User: A leucine with acidic neighbours sits in a helix of the target, a PerC family transcriptional regulator from Citrobacter werkmanii. The binder is a nanobody, numbered sequentially rather than by an antibody scheme.

Target: MMSTSQAIICFLKQSIGEFYSAREISELNDLRLSRVHSTLSRLKKTGCIVVIGERTNYRFSYGNQPDTEKDMNTQKITLKMTLAEQLEQKGFYRRAASVWGEALRFAVNNESQRKMLVRRQEKAIQMGCYKNKYIHNL

Starting binder: QVQLVESGGGLVRPGGSLRLSCAASGSISDITNTGWYRQAPGKQRELVARISRRGYTYYADSVKGRFTISRDNAKNAVYLQMNSLKPEDTAVYYCNAFEMSSDFGRYWGQGTQVTVSS

How do they meet?

Model: All structures and outcomes here are predictions, not measurements. The binder's CDR2 covers that leucine, target Leu28, between Glu24 and Asp30. CDR1 meets target Asn29, the framework meets Glu18, and CDR3 lies along the helix bearing Cys10 and Phe11.

User: Each candidate makes swaps in the running best. Characterise the binding outcome of Y58K+R106M.

Model: Improved binding is predicted, so both swaps carry forward. In CDR2, Tyr58 rests against target Tyr20 and Glu24. Lys58 keeps that contact, adding a salt bridge to Glu24 and a hydrogen bond to the Phe19 backbone. In CDR3, Met106 meets target Gln14 as arginine does. The charge pairing may help, but neither swap is isolated.

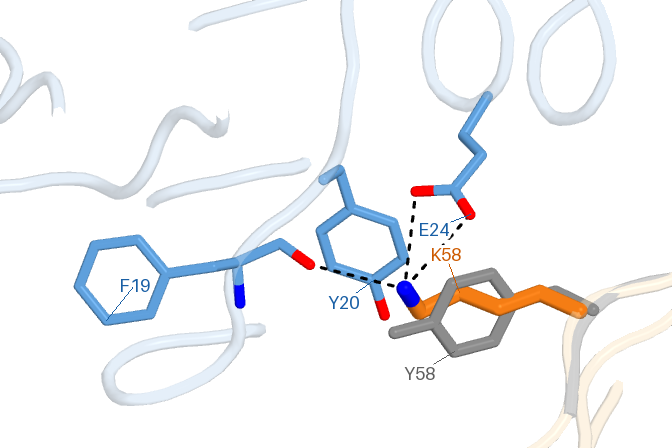
Y58K beside target Phe19, Tyr20 and Glu24, with the old side chain gray, the new one orange and the target's residues blue. Each close-up shows one of several predicted models, with close polar atoms joined by dashes; the discussion ignores those that don't recur across predictions.

User: What does R50S+F98Y+F104Y do to binding?

Model: It greatly weakens predicted binding, leaving no reliable pose. Binder Arg50 pairs with target Glu18, hydrogen-bonds to Tyr20 and touches Phe11 and Leu28, a span serine is probably too short to cover. The tyrosines add hydroxyls to CDR3 rings beside target Cys10, so blame cannot be assigned.

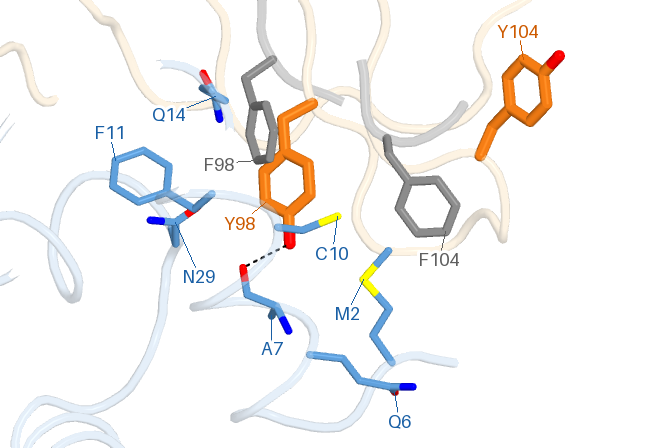
F98Y and F104Y near target Met2, Cys10, Phe11 and Gln14.

User: Say what R53S+F98L does to the interaction with the target.

Model: It loosens the modelled interaction. Ser53 gives up arginine's salt bridge to target Asp30. Leu98 still reaches target Phe11 and Gln14 but loses Cys10, which binder Met100 picks up while leaving Asn29. Either the missing charge or the smaller side chain could be responsible.

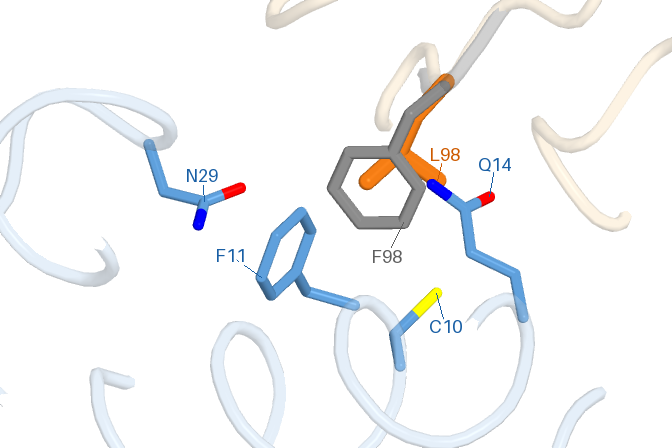
F98L with target Cys10, Phe11, Gln14 and Asn29.

User: Statement: S52L+R53K+M100F would impair recognition of the target. True?

Model: True, predicted recognition is severely impaired, with no trustworthy pose. Binder Ser52 sits against target Leu28 and Met100 against Ala7 and Asn29, so bulkier replacements may crowd the interface. Lys53 stays positive but may not reproduce arginine's pairing with target Asp30.

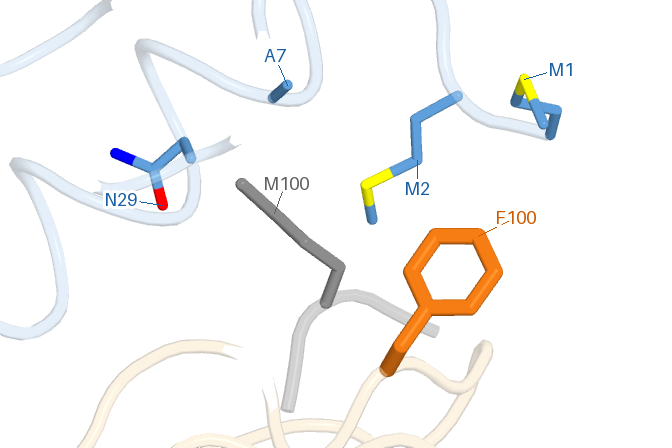
M100F near target Met2, Ala7 and Asn29.

User: Characterise the binding outcome of R54I+Y56A.

Model: Impaired binding is expected. Ile54 only grazes target Asp30, where arginine forms a salt bridge. Binder Tyr56 lies across target Glu24, Glu27 and Leu28, whereas alanine reaches only Glu27. CDR2 loses both charge and covering surface, and either could matter.

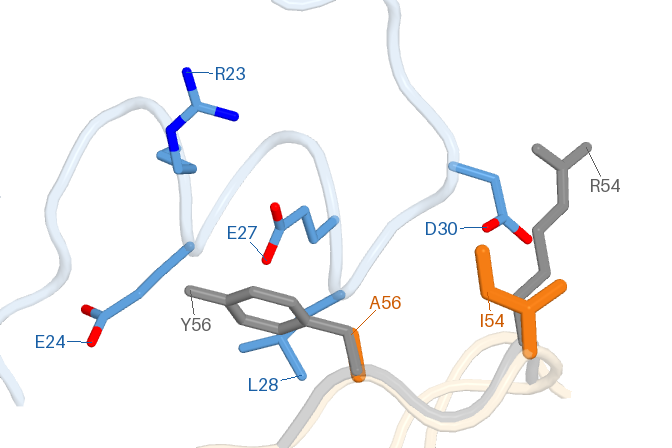
Y56A and R54I with target Glu24, Glu27, Leu28 and Asp30.

User: What does T32L+Y56F do to binding?

Model: It strengthens predicted binding, and both swaps join the running best. In CDR1, Leu32 extends threonine's contact with target Asn29 to Asp30. Phe56 covers the same target residues as tyrosine, suggesting that the ring does this job without a hydroxyl.

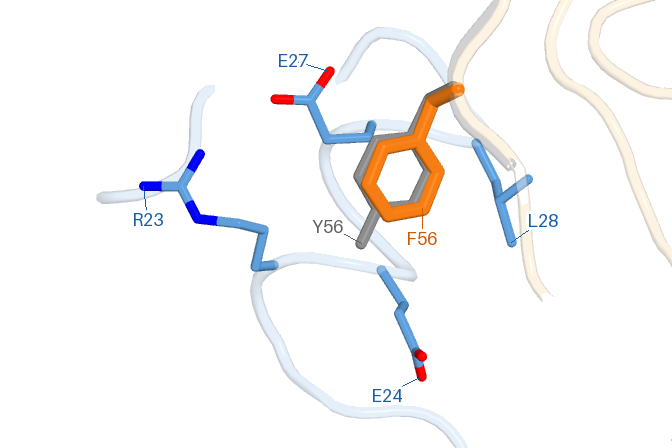
Y56F against target Glu24, Glu27 and Leu28.

User: Say what L32T+K58V does to the interaction with the target.

Model: Nothing notable; the modelled interaction holds, and the running best stays. Thr32 merely brushes target Asn29 and Asp30. Val58 loses lysine's salt bridge and hydrogen bond but lies against target Glu24 and Leu28, while binder Phe56 gains Arg23. Nonpolar contact may compensate, and neither Leu32 nor Lys58 looks essential.

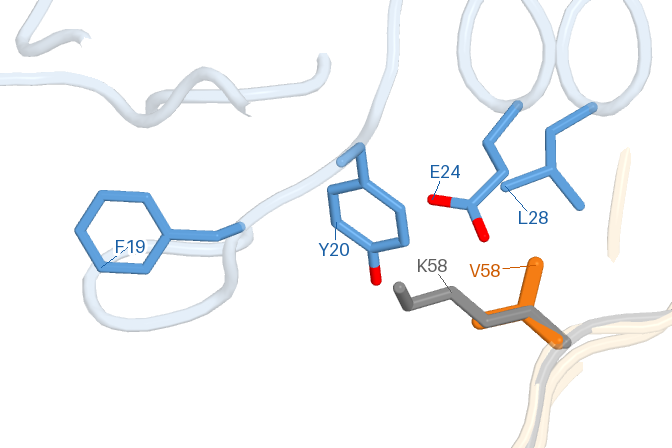
K58V with target Phe19, Tyr20, Glu24 and Leu28.

User: Statement: K58E+F104I would impair recognition of the target. True?

Model: True, predicted recognition suffers. Glu58 hydrogen-bonds to target Tyr20 but loses Glu24, plausibly through like-charge repulsion. Binder Phe104 touches target Met2 and Cys10, with a backbone hydrogen bond to Gln14; isoleucine only skims Met2. The pose shifts, and binder Tyr37 loses its hydrogen bond to target Glu18.

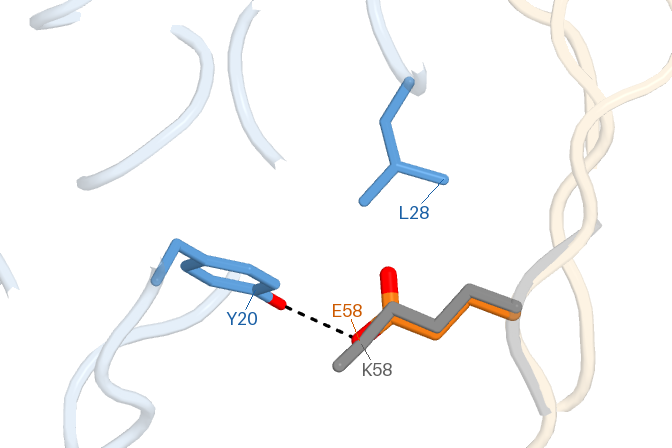
K58E near target Tyr20 and Leu28.

User: Characterise the binding outcome of I51L+F56Y.

Model: The prediction is impaired binding. Binder residue 51 hardly meets target Leu28 either way, and Tyr56 keeps phenylalanine's contacts. Binder Leu32 slips off target Asp30, but the contacts do not really explain the decline.

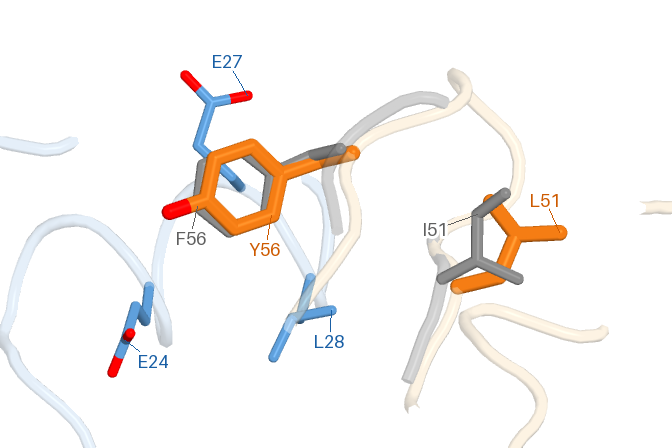
F56Y and I51L beside target Glu24, Glu27 and Leu28.

User: What does R54F+F56L+F104L do to binding?

Model: It sharply weakens predicted binding. Leu56 loses target Glu24, and Leu104 keeps the backbone bond to target Gln14 but loses Met2 and Cys10. Binder residue 54 is marginal to target Asp30 before and after. Leucine probably covers these helix surfaces less well than a flat ring, though the swaps are not separated.

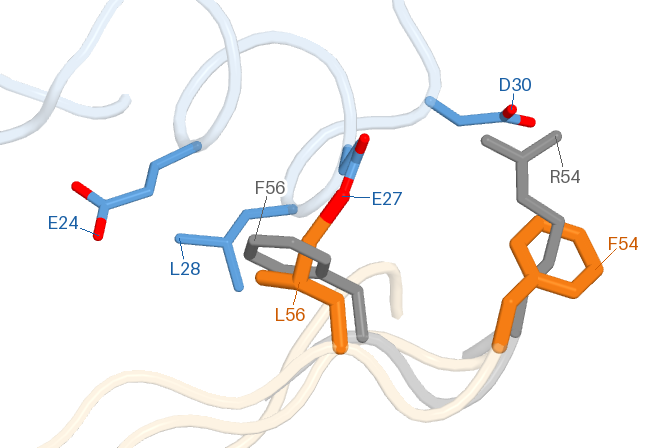
F56L and R54F with target Glu24, Glu27, Leu28 and Asp30.

User: Say what S52G+F104Y does to the interaction with the target.

Model: Nothing notable in the prediction, so neither swap is kept. Gly52 has less contact with target Leu28 than serine. Tyr104 matches phenylalanine at target Met2, Cys10 and Gln14. This apparent tolerance makes tyrosine at 104 a less likely cause of the earlier R50S+F98Y+F104Y result.

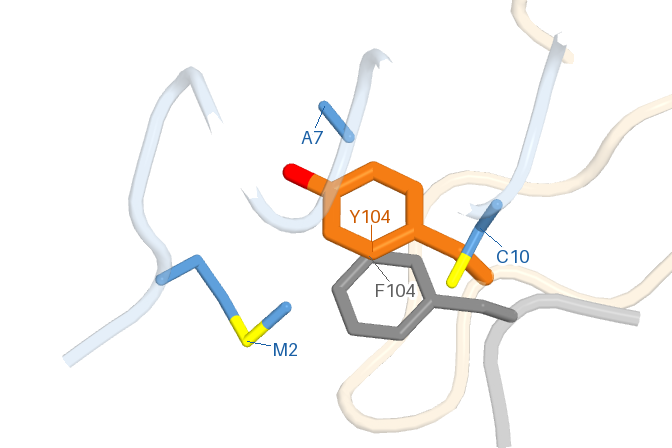
F104Y near target Met2, Ala7 and Cys10.

User: Statement: L32D+R53K+F98S would impair recognition of the target. True?

Model: True, predicted recognition falls steeply, and no dependable pose emerges. Asp32 would put negative charge near target Asp30, just as its partner, binder Arg53, becomes lysine. Ser98 removes the ring lying against target Cys10, Phe11 and Asn29. Any of these could contribute.

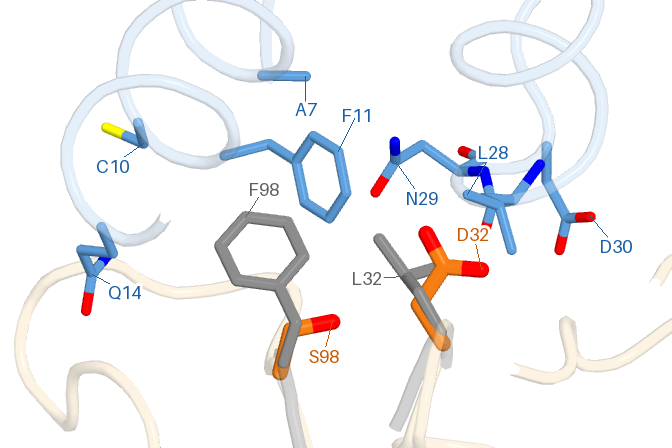
F98S and L32D near target Cys10, Phe11, Asn29 and Asp30.

User: Characterise the binding outcome of M100R+D103G+F104Y.

Model: Improved binding is predicted, and all of these CDR3 swaps carry forward. Arg100 loses methionine's contact with target Met2 and finds no stable partner. Gly103 lightly touches target Gln6 and Cys10, where aspartate makes no lasting contact. Tyr104 now lies along target Gln6, Ala7 and Cys10, keeping its backbone bond to Gln14. Since F104Y brings no predicted gain alongside S52G, the neighbouring swaps may help the ring settle here.

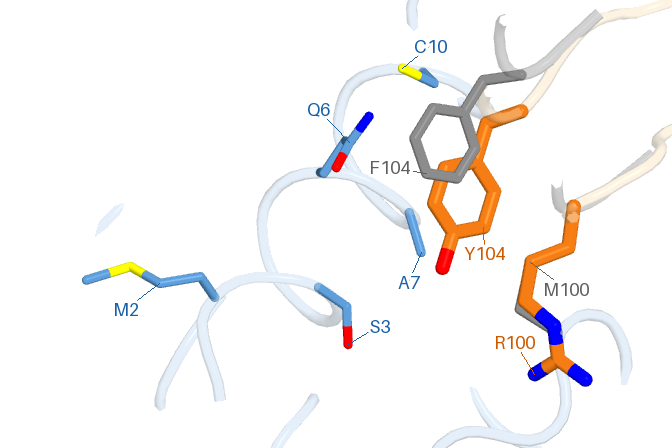
F104Y and M100R with target Met2, Gln6, Ala7 and Cys10.

User: What does F56K+Y104Q do to binding?

Model: It weakens modelled binding. Lys56 touches only target Glu27, losing Glu24 and Leu28 without forming a salt bridge. Gln104 retains just the backbone bond to target Gln14. Binder Arg100 gains hydrogen bonds to target Met2, apparently too little to offset the missing rings.

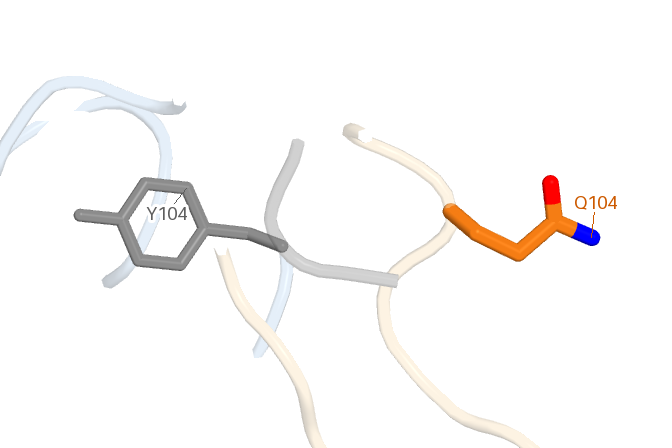
Y104Q, with no target residue close enough to be drawn.

User: Say what E99S+G105I does to the interaction with the target.

Model: Nothing notable; the predicted interaction holds, and the running best stays. Binder residue 99 has no steady contact either way, and residue 105 only brushes target Gln14. Binder Met106 gains target Phe11 without evident benefit. Both swapped positions seem peripheral.

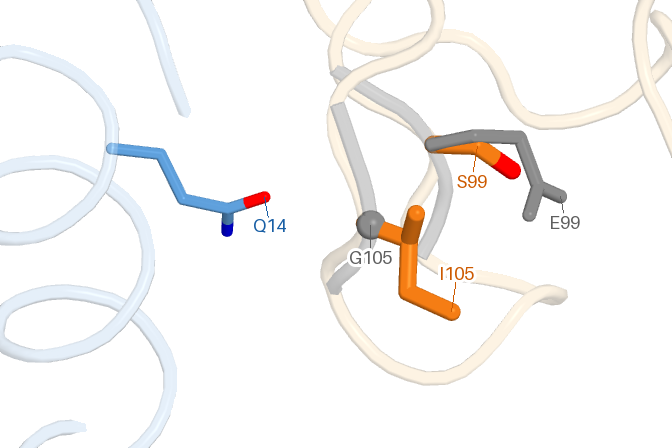
G105I and E99S near target Gln14.

User: Which design is best overall?

Model: The one carrying T32L+Y56F+Y58K+M100R+D103G+F104Y+R106M. Its predicted binding is far better than the start's, with moderate confidence in the interface.

Final binder: QVQLVESGGGLVRPGGSLRLSCAASGSISDILNTGWYRQAPGKQRELVARISRRGFTKYADSVKGRFTISRDNAKNAVYLQMNSLKPEDTAVYYCNAFERSSGYGMYWGQGTQVTVSS

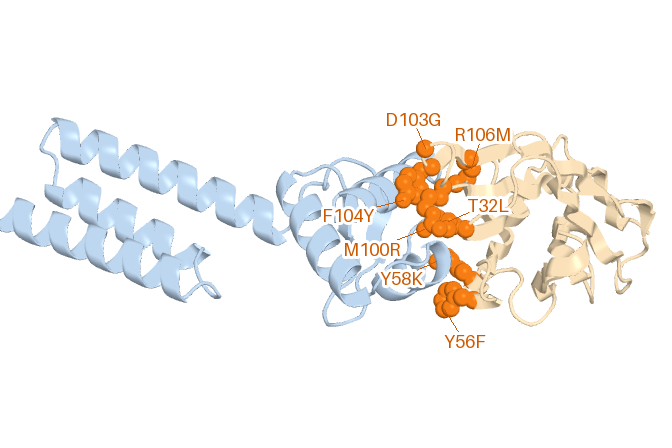
The final complex, with the target pale blue, the binder pale orange and side chains that differ from the start as orange spheres.

User: What does this target want from a binder?

Model: The predictions favor aromatic rings against its helices: Phe56 over target Glu24, Glu27 and Leu28, Phe98 against Cys10 and Phe11, and tyrosine or phenylalanine at 104 beside Cys10. They also favor positive charge facing its acidic residues, with Arg50 at target Glu18 and Arg53 at Asp30. Lys58 suits target Glu24, though valine appears tolerated, and position 52 seems best kept small beside target Leu28. Binder Asn33 and Tyr37 supply hydrogen bonds to target Asn29 and Glu18, but no swap tests them.

Because the swaps come in groups, each preference is an inference. The predictions argue against non-aromatic residues at 56, 98 and 104, replacing Arg50 or Arg53, bulk at 52, and acidic side chains at 32 or 58, where the target is already negative.